# A nanobody against gamma-glutamylcyclotransferase

The surface this nanobody covers, on a gamma-glutamylcyclotransferase from Gammaproteobacteria, is made mostly of loops, with short stretches of helix and strand. It mixes exposed hydrophobic side chains with acidic and basic ones.

Target sequence: MTIRVAVYGTLKKGLSNAHYLEHAHYLGTDCLTDIVLYDLGPWPGARLEASLGIDVEVYEIDTNQLQQLDELEDYDAIEPRNGMYDRIQIETRFGLAWVYLYLLPVEGRPRICSGGWLPGEGRDHRNMNDMEETTI

Starting nanobody: EVQLVESGGGLVQAGGSLRLFCAASGFTVSDYVMAWLRQAPGKRREWVALIFTDGITVYADSVKDRFTISRDNAKNTVSLQMNSLKPEDTAIYFCARADGPKIDLWGQGTQVTVSS

The predicted pose of the binder on its target:
Amino acid sequence: MTIRVAVYGTLKKGLSNAHYLEHAHYLGTDCLTDIVLYDLGPWPGARLEASLGIDVEVYEIDTNQLQQLDELEDYDAIEPRNGMYDRIQIETRFGLAWVYLYLLPVEGRPRICSGGWLPGEGRDHRNMNDMEETTI
Amino acid sequence: EVQLVESGGGLVQAGGSLRLFCAASGFTVSDYVMAWLRQAPGKRREWVALIFTDGITVYADSVKDRFTISRDNAKNTVSLQMNSLKPEDTAIYFCARADGPKIDLWGQGTQVTVSS
């Protein structure tokens, strides 16, 4: 069974948790319009909301790697509401991939509706890139 | 050495109040997302409240408007003010640190018992 994950946060290349995927098969990038990001400070969270496109990296992984990601994201397979993140399958140009979805309240959090998240800025390039992507 | 030590638990009547404290050593609480979680007898752990590095707080629906998480950076502590306590709030309460969002440090827990 092929397992894919699409990542948008600290798991991306060059970011703090990228080592979790260092032995995974990188498939490429995609742009998902089914999610938005919220900037939580040290990491982001995605929600199922229509967007102008969120940049993701897609990897092929094995079951052990998925278990390690579930532990990182505080995903509870028995009762997801007890964890910080859930996960669902979203179609990518490489096929269905798991996407982690943030479960806790987002009031007061900056919303990123296009582009991506970078640590420490709270918005990445969202304001300018959102306007460019919308008009193009 | 990195650790979290909870205190302030005890027995309280329904409708009463209690304040829990979490003392951190070996790291600065304001550099991390800090949380309170609880585990009732026979139940799985559940989150109660979080305070993020920028000071934004979030609460589980079951405790919203009754509990307040706060942080004292000068004393390097996190606290949980619990008001209007109900018997279903009976649990062991744990202070926790989240990094990435993995919880990587737990306290030993403090028992809160709410009698009807």

Residues are numbered sequentially along each chain, without an antibody numbering scheme. All structures and binding changes here come from a computer model, and none is measured.

## F52T

Is the F52T variant a stronger or weaker binder than the starting design? Prediction: much weaker.

In the binder's CDR2, F52 lies against target L40 and R109. Threonine is probably too short to replace the ring, though the model finds no reliable pose to confirm this.

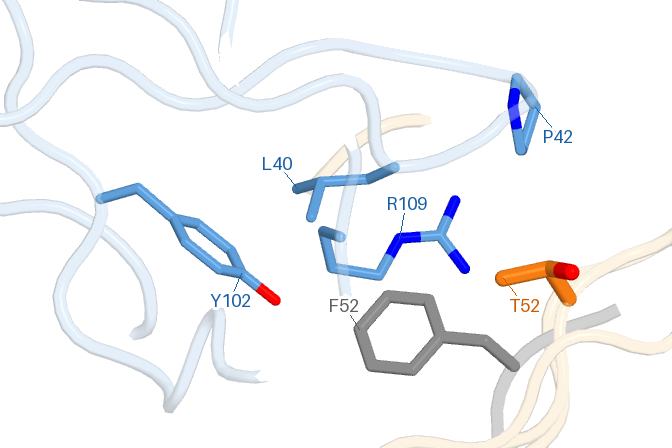
F52T near target L40, P42, Y102 and R109, with the old side chain gray, the new one orange and target residues blue. Dashes in these pictures mark polar contacts in a single prediction; the description keeps to bonds found in a majority of the models.

## D54P

Would D54P bind less well than the starting design? Prediction: yes, far less well.

CDR2 residue D54 forms a salt bridge with target R109. Proline removes the charge and constrains the backbone. Either could matter, and the variant's placement is uncertain.

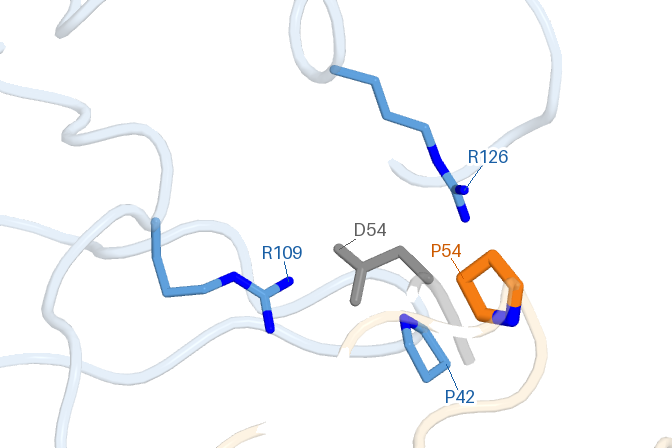
D54P near target P42, R109 and R126.

## I56L+D99E

We need a binder at least as good as the starting design. Does I56L+D99E clear that bar? Prediction: yes, and surpasses it.

In CDR2, I56 touches target R109, while leucine, branching farther from the backbone, also reaches target G108. CDR3 position 99 only grazes target W43 with either acid. The wider contact may help, but neither replacement is tested alone. Both are carried forward.

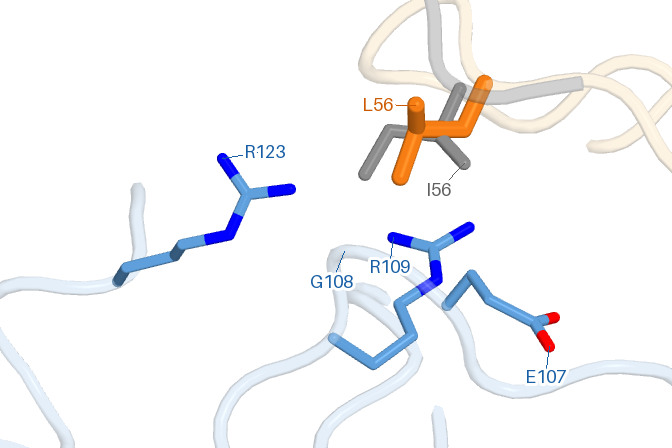
I56L near target E107, G108 and R109.

## G100W

Is G100W stronger or weaker than the best design so far? Prediction: much weaker.

The backbone of G100, in CDR3, hydrogen-bonds to target N17. Tryptophan's broad, rigid ring may be hard to accommodate here, but no dependable pose emerges.

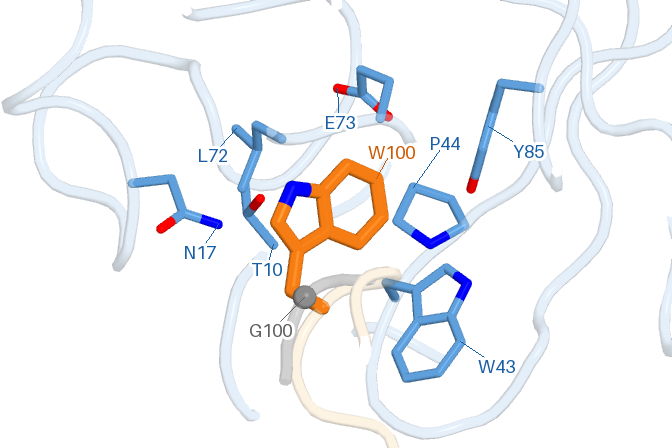
G100W near target N17, W43, L72 and Y85.

## L50D

Would L50D bind less well than the best design so far? Prediction: yes, by a wide margin.

L50, in CDR2, rests against target L104. The model cannot place the variant with confidence, plausibly because burying aspartate beside a leucine strips water from an unpartnered charge.

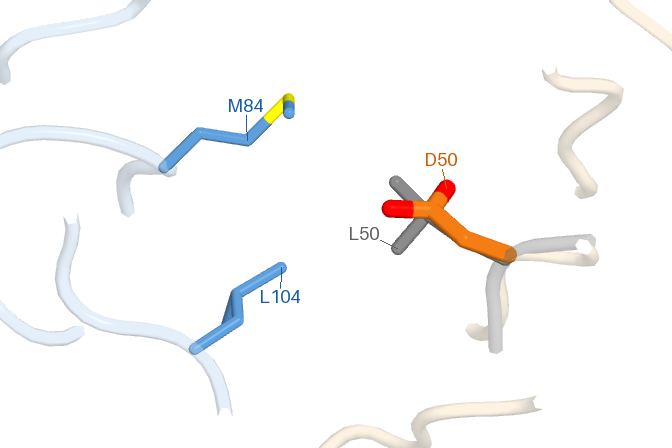
L50D near target M84 and L104.

## A98K

Does A98K at least match the best design so far? Prediction: yes, and exceeds it.

A98, in CDR3, hardly reaches target W43. Lysine forms a salt bridge with target D74 and lies along target M84, a plausible fit for its charged tip and hydrocarbon stem. Binder W47 shifts from those residues to target L104, and binder G100 loses its hydrogen bond to target N17. K98 is kept.

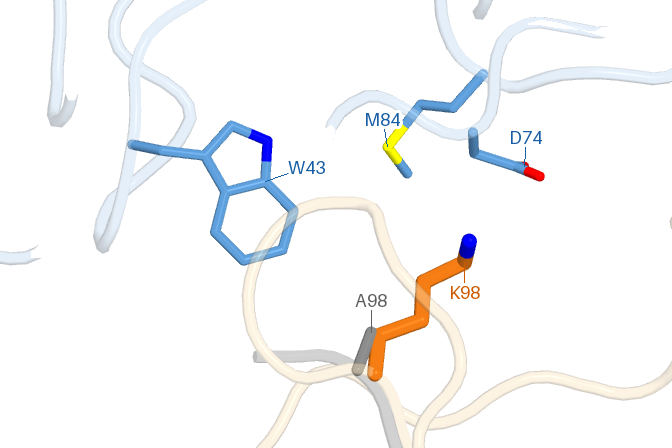
A98K near target W43, D74 and M84.

## I103P

Is I103P stronger or weaker than the best design so far? Prediction: stronger.

Neither residue at this CDR3 position makes lasting contact with the target. Binder K102 trades side-chain contact with target L72 for a salt bridge to target E71, while binder K98 loses its bridge to target D74. Proline may help by shaping the loop, though the contacts leave the cause unsettled. P103 is kept.

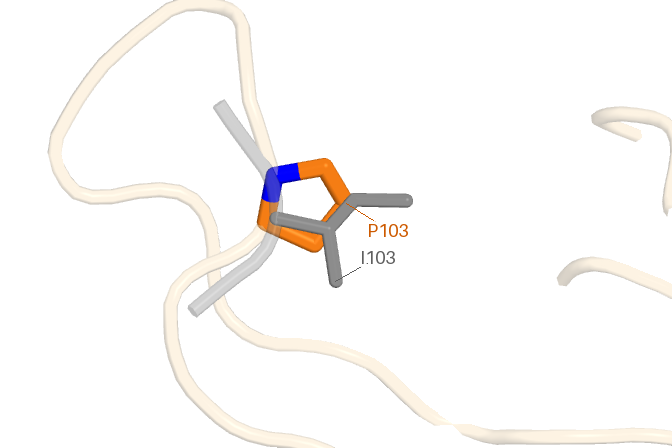
I103P, with no target residue close enough to be drawn.

## P101K

Would P101K bind less well than the best design so far? Prediction: yes, much less well.

P101, in CDR3, nestles among target W43, E73, M84 and Y85. Despite nearby acids, lysine yields no trustworthy pose. This largely hydrophobic hollow probably suits a compact ring better than a long, charged chain.

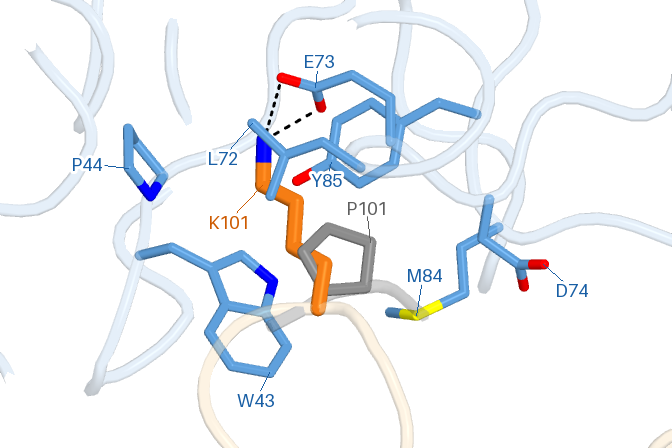
P101K near target W43, E73, M84 and Y85.

## F52Y

Does F52Y hold its own against the best design so far? Prediction: no, it falls far short.

Tyrosine keeps phenylalanine's contacts with target L40 and R109 and adds a hydrogen bond to target Y102. Binder K98 gains contact with target W43, but binder L50 leaves target L104 and binder K102 loses its bridge to target E71. Accommodating the hydroxyl may shift the binder, costing more than the new bond repays.

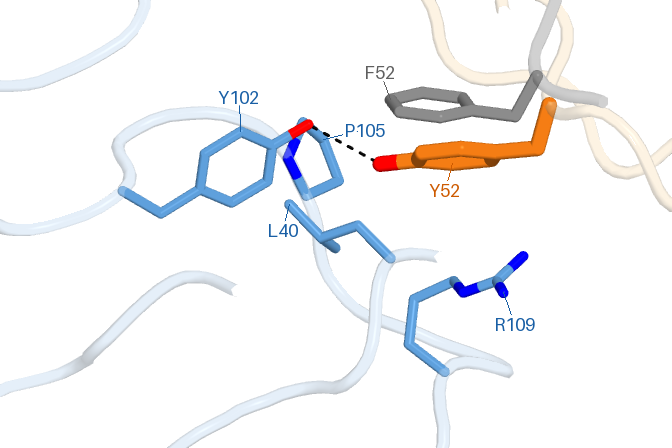
F52Y near target L40, Y102, P105 and R109.

## V33A+P101A

Is V33A+P101A stronger or weaker than the best design so far? Prediction: much weaker.

In CDR1, shrinking V33 preserves contact with target W43 but loses target P42. Alanine at binder position 101 keeps target E73, M84 and Y85 but loses W43. Binder L50 also leaves target L104, while binder K102 regains target L72. Thinner packing is a likely cause, though the two replacements cannot be separated.

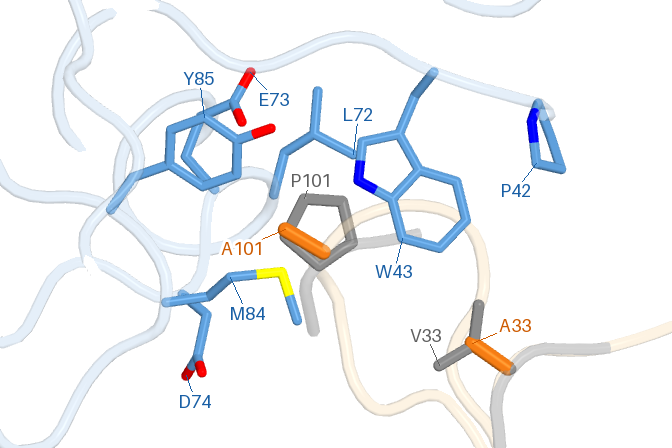
V33A+P101A near target P42, W43, M84 and Y85.

## D54I+P101F

Would D54I+P101F bind less well than the best design so far? Prediction: yes, far less well.

Isoleucine cannot reproduce D54's salt bridge with target R109, and phenylalanine may overfill the hollow that P101 occupies beside target W43. With two replacements and no settled pose, either could be responsible.

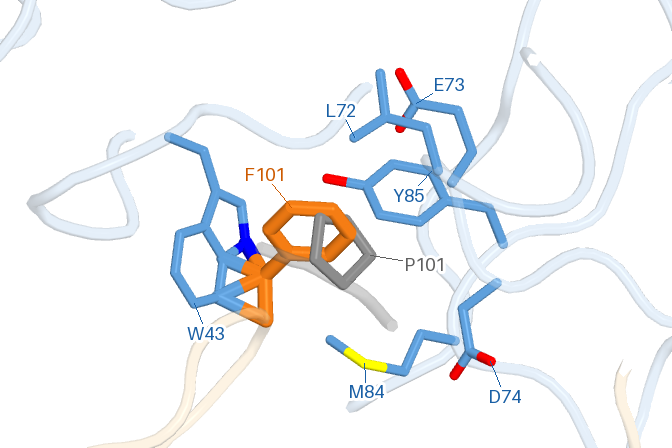
P101F near target W43, E73, M84 and Y85.

## T53N

Is T53N at least as good as the best design so far? Prediction: yes, it roughly matches it.

Both small polar residues touch target P42 from CDR2, which may explain the tolerance. With no clear gain, T53 stays.

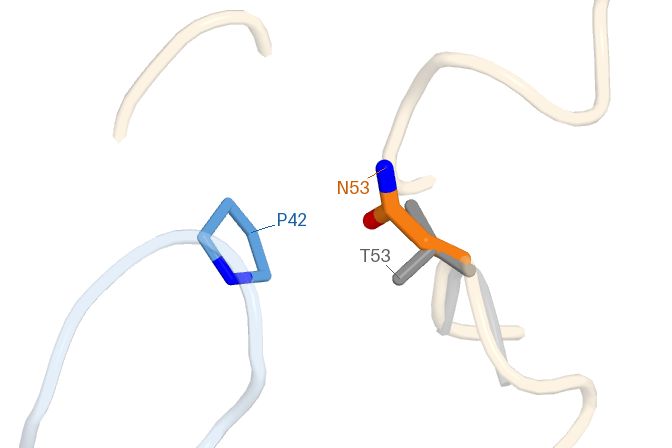
T53N beside target P42.

## K98A

Is the K98A reversal stronger or weaker than the best design so far? Prediction: much weaker.

Alanine gives up lysine's contact with target M84 and merely brushes target W43, although binder V58 gains contact with target L104. The bridge to target D74 is already absent in the design being compared, which suggests that lysine's stem matters in its own right.

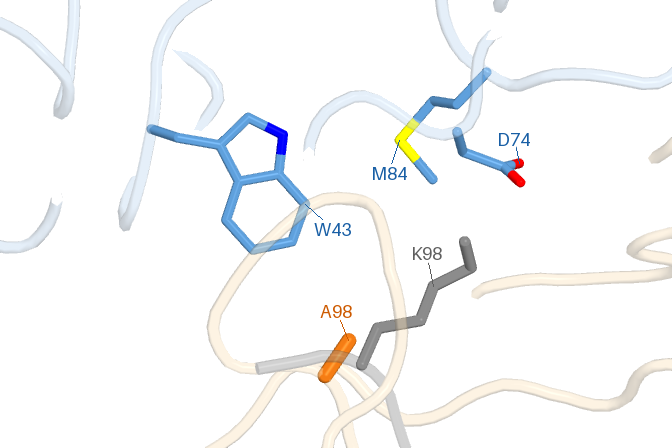
K98A near target W43, D74 and M84.

## G100Q

Would G100Q bind less well than the best design so far? Prediction: no, it would bind better.

Glycine by now only skims target W43. Glutamine hydrogen-bonds to target N17 and leans on target L72, although binder K102 loses its bridge to target E71. A slender, flexible chain with a polar tip seems to suit this spot where tryptophan does not. Q100 is carried forward.

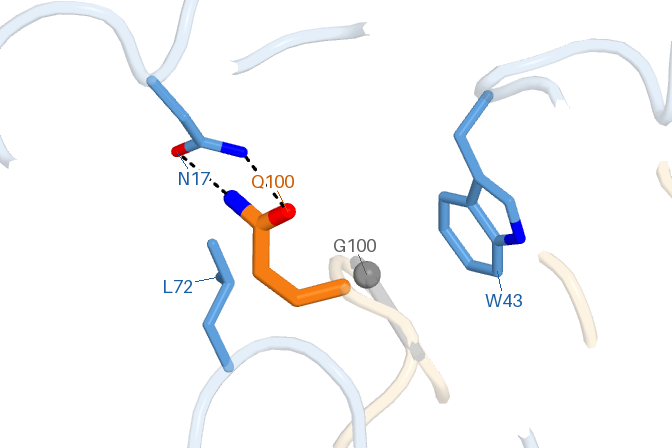
G100Q near target N17, W43 and L72.

## F52L

Does F52L reach the standard of the best design so far? Prediction: no, it falls well below it.

Leucine retains phenylalanine's contact with target R109 but loses target L40, while binder K102 recovers its bridge to target E71. Taken with threonine and tyrosine, this suggests that the site favors a full aromatic ring without a polar tip.

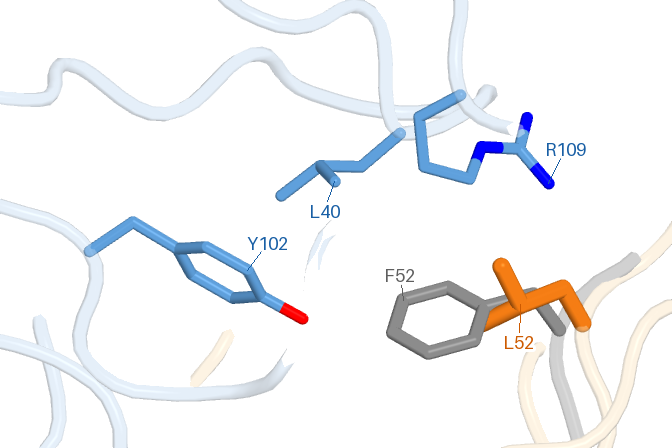
F52L near target L40, Y102 and R109.

## D54S

Is D54S stronger or weaker than the best design so far? Prediction: weaker.

Serine scarcely touches target R109, where aspartate forms a salt bridge. The drop is smaller than with proline, which suggests that the charge helps and that proline carries an additional backbone cost.

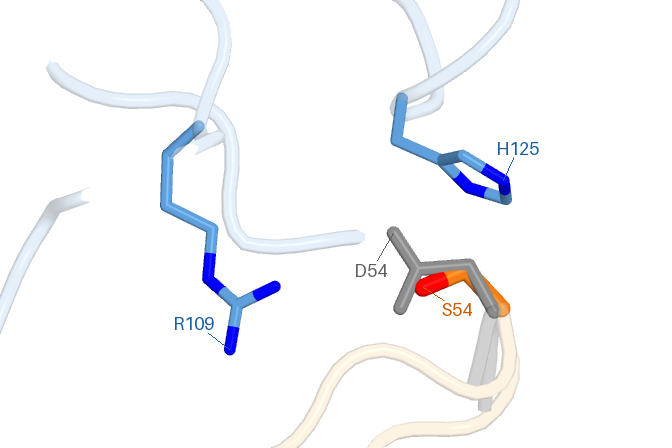
D54S near target R109 and H125.

## Q100W+K102H

Would Q100W+K102H bind less well than the best design so far? Prediction: yes, much less well.

Tryptophan touches target N17 and L72 but lacks glutamine's hydrogen bond. Histidine preserves lysine's contacts with target E71 and L72, including the backbone hydrogen bond to L72, but is mostly uncharged. The earlier G100W result casts suspicion on tryptophan, though histidine may contribute.

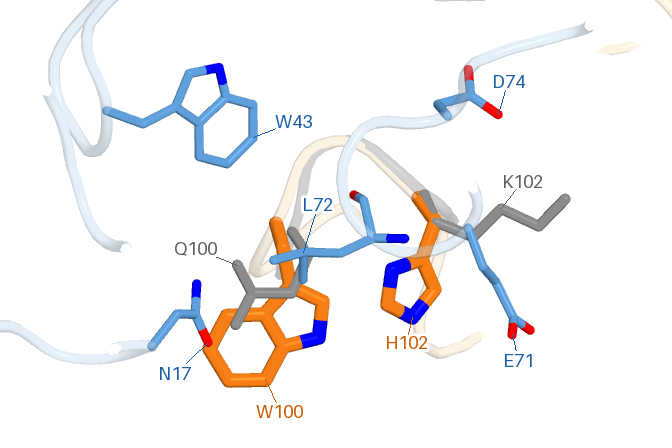
Q100W+K102H near target N17, W43, E71 and L72.

## What this target wants from a binder

The best design overall carries I56L+A98K+D99E+G100Q+I103P. It is predicted to bind far better than the start, with a confidently modelled interface.

Final nanobody: EVQLVESGGGLVQAGGSLRLFCAASGFTVSDYVMAWLRQAPGKRREWVALIFTDGLTVYADSVKDRFTISRDNAKNTVSLQMNSLKPEDTAIYFCARKEQPKPDLWGQGTQVTVSS

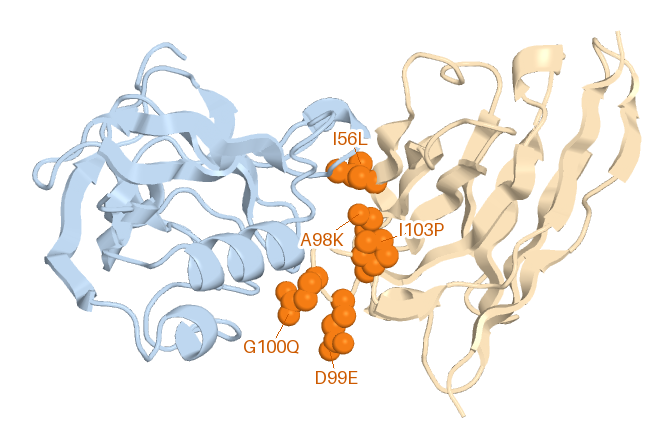
The final complex, with the target pale blue, the binder pale orange and side chains that differ from the start as orange spheres.

In CDR2, the predictions favor phenylalanine at 52 against target L40 and R109, aspartate at 54 paired with R109, and hydrophobic leucine at 50 against target L104. Position 53 accepts threonine or asparagine. L56 is favored together with E99, with the credit undivided.

In CDR3, they favor lysine at 98, which in the final model both lies along target M84 and bridges to target D74. Glutamine at 100 reaches target N17 and L72, proline at 101 fills the hollow beside target W43, and proline at 103 appears to help indirectly. Binder V33 against target P42 and W43, and binder K102 bonded to the backbone of target L72, are retained but never varied alone.

The predictions argue against shrinking F52 or adding a hydroxyl to it, removing the charge at 54, and placing aspartate at 50, alanine at 98, tryptophan at 100 or lysine at 101. They favor side chains whose shape and polarity both match the target, and an extra hydrogen bond alone guarantees no gain.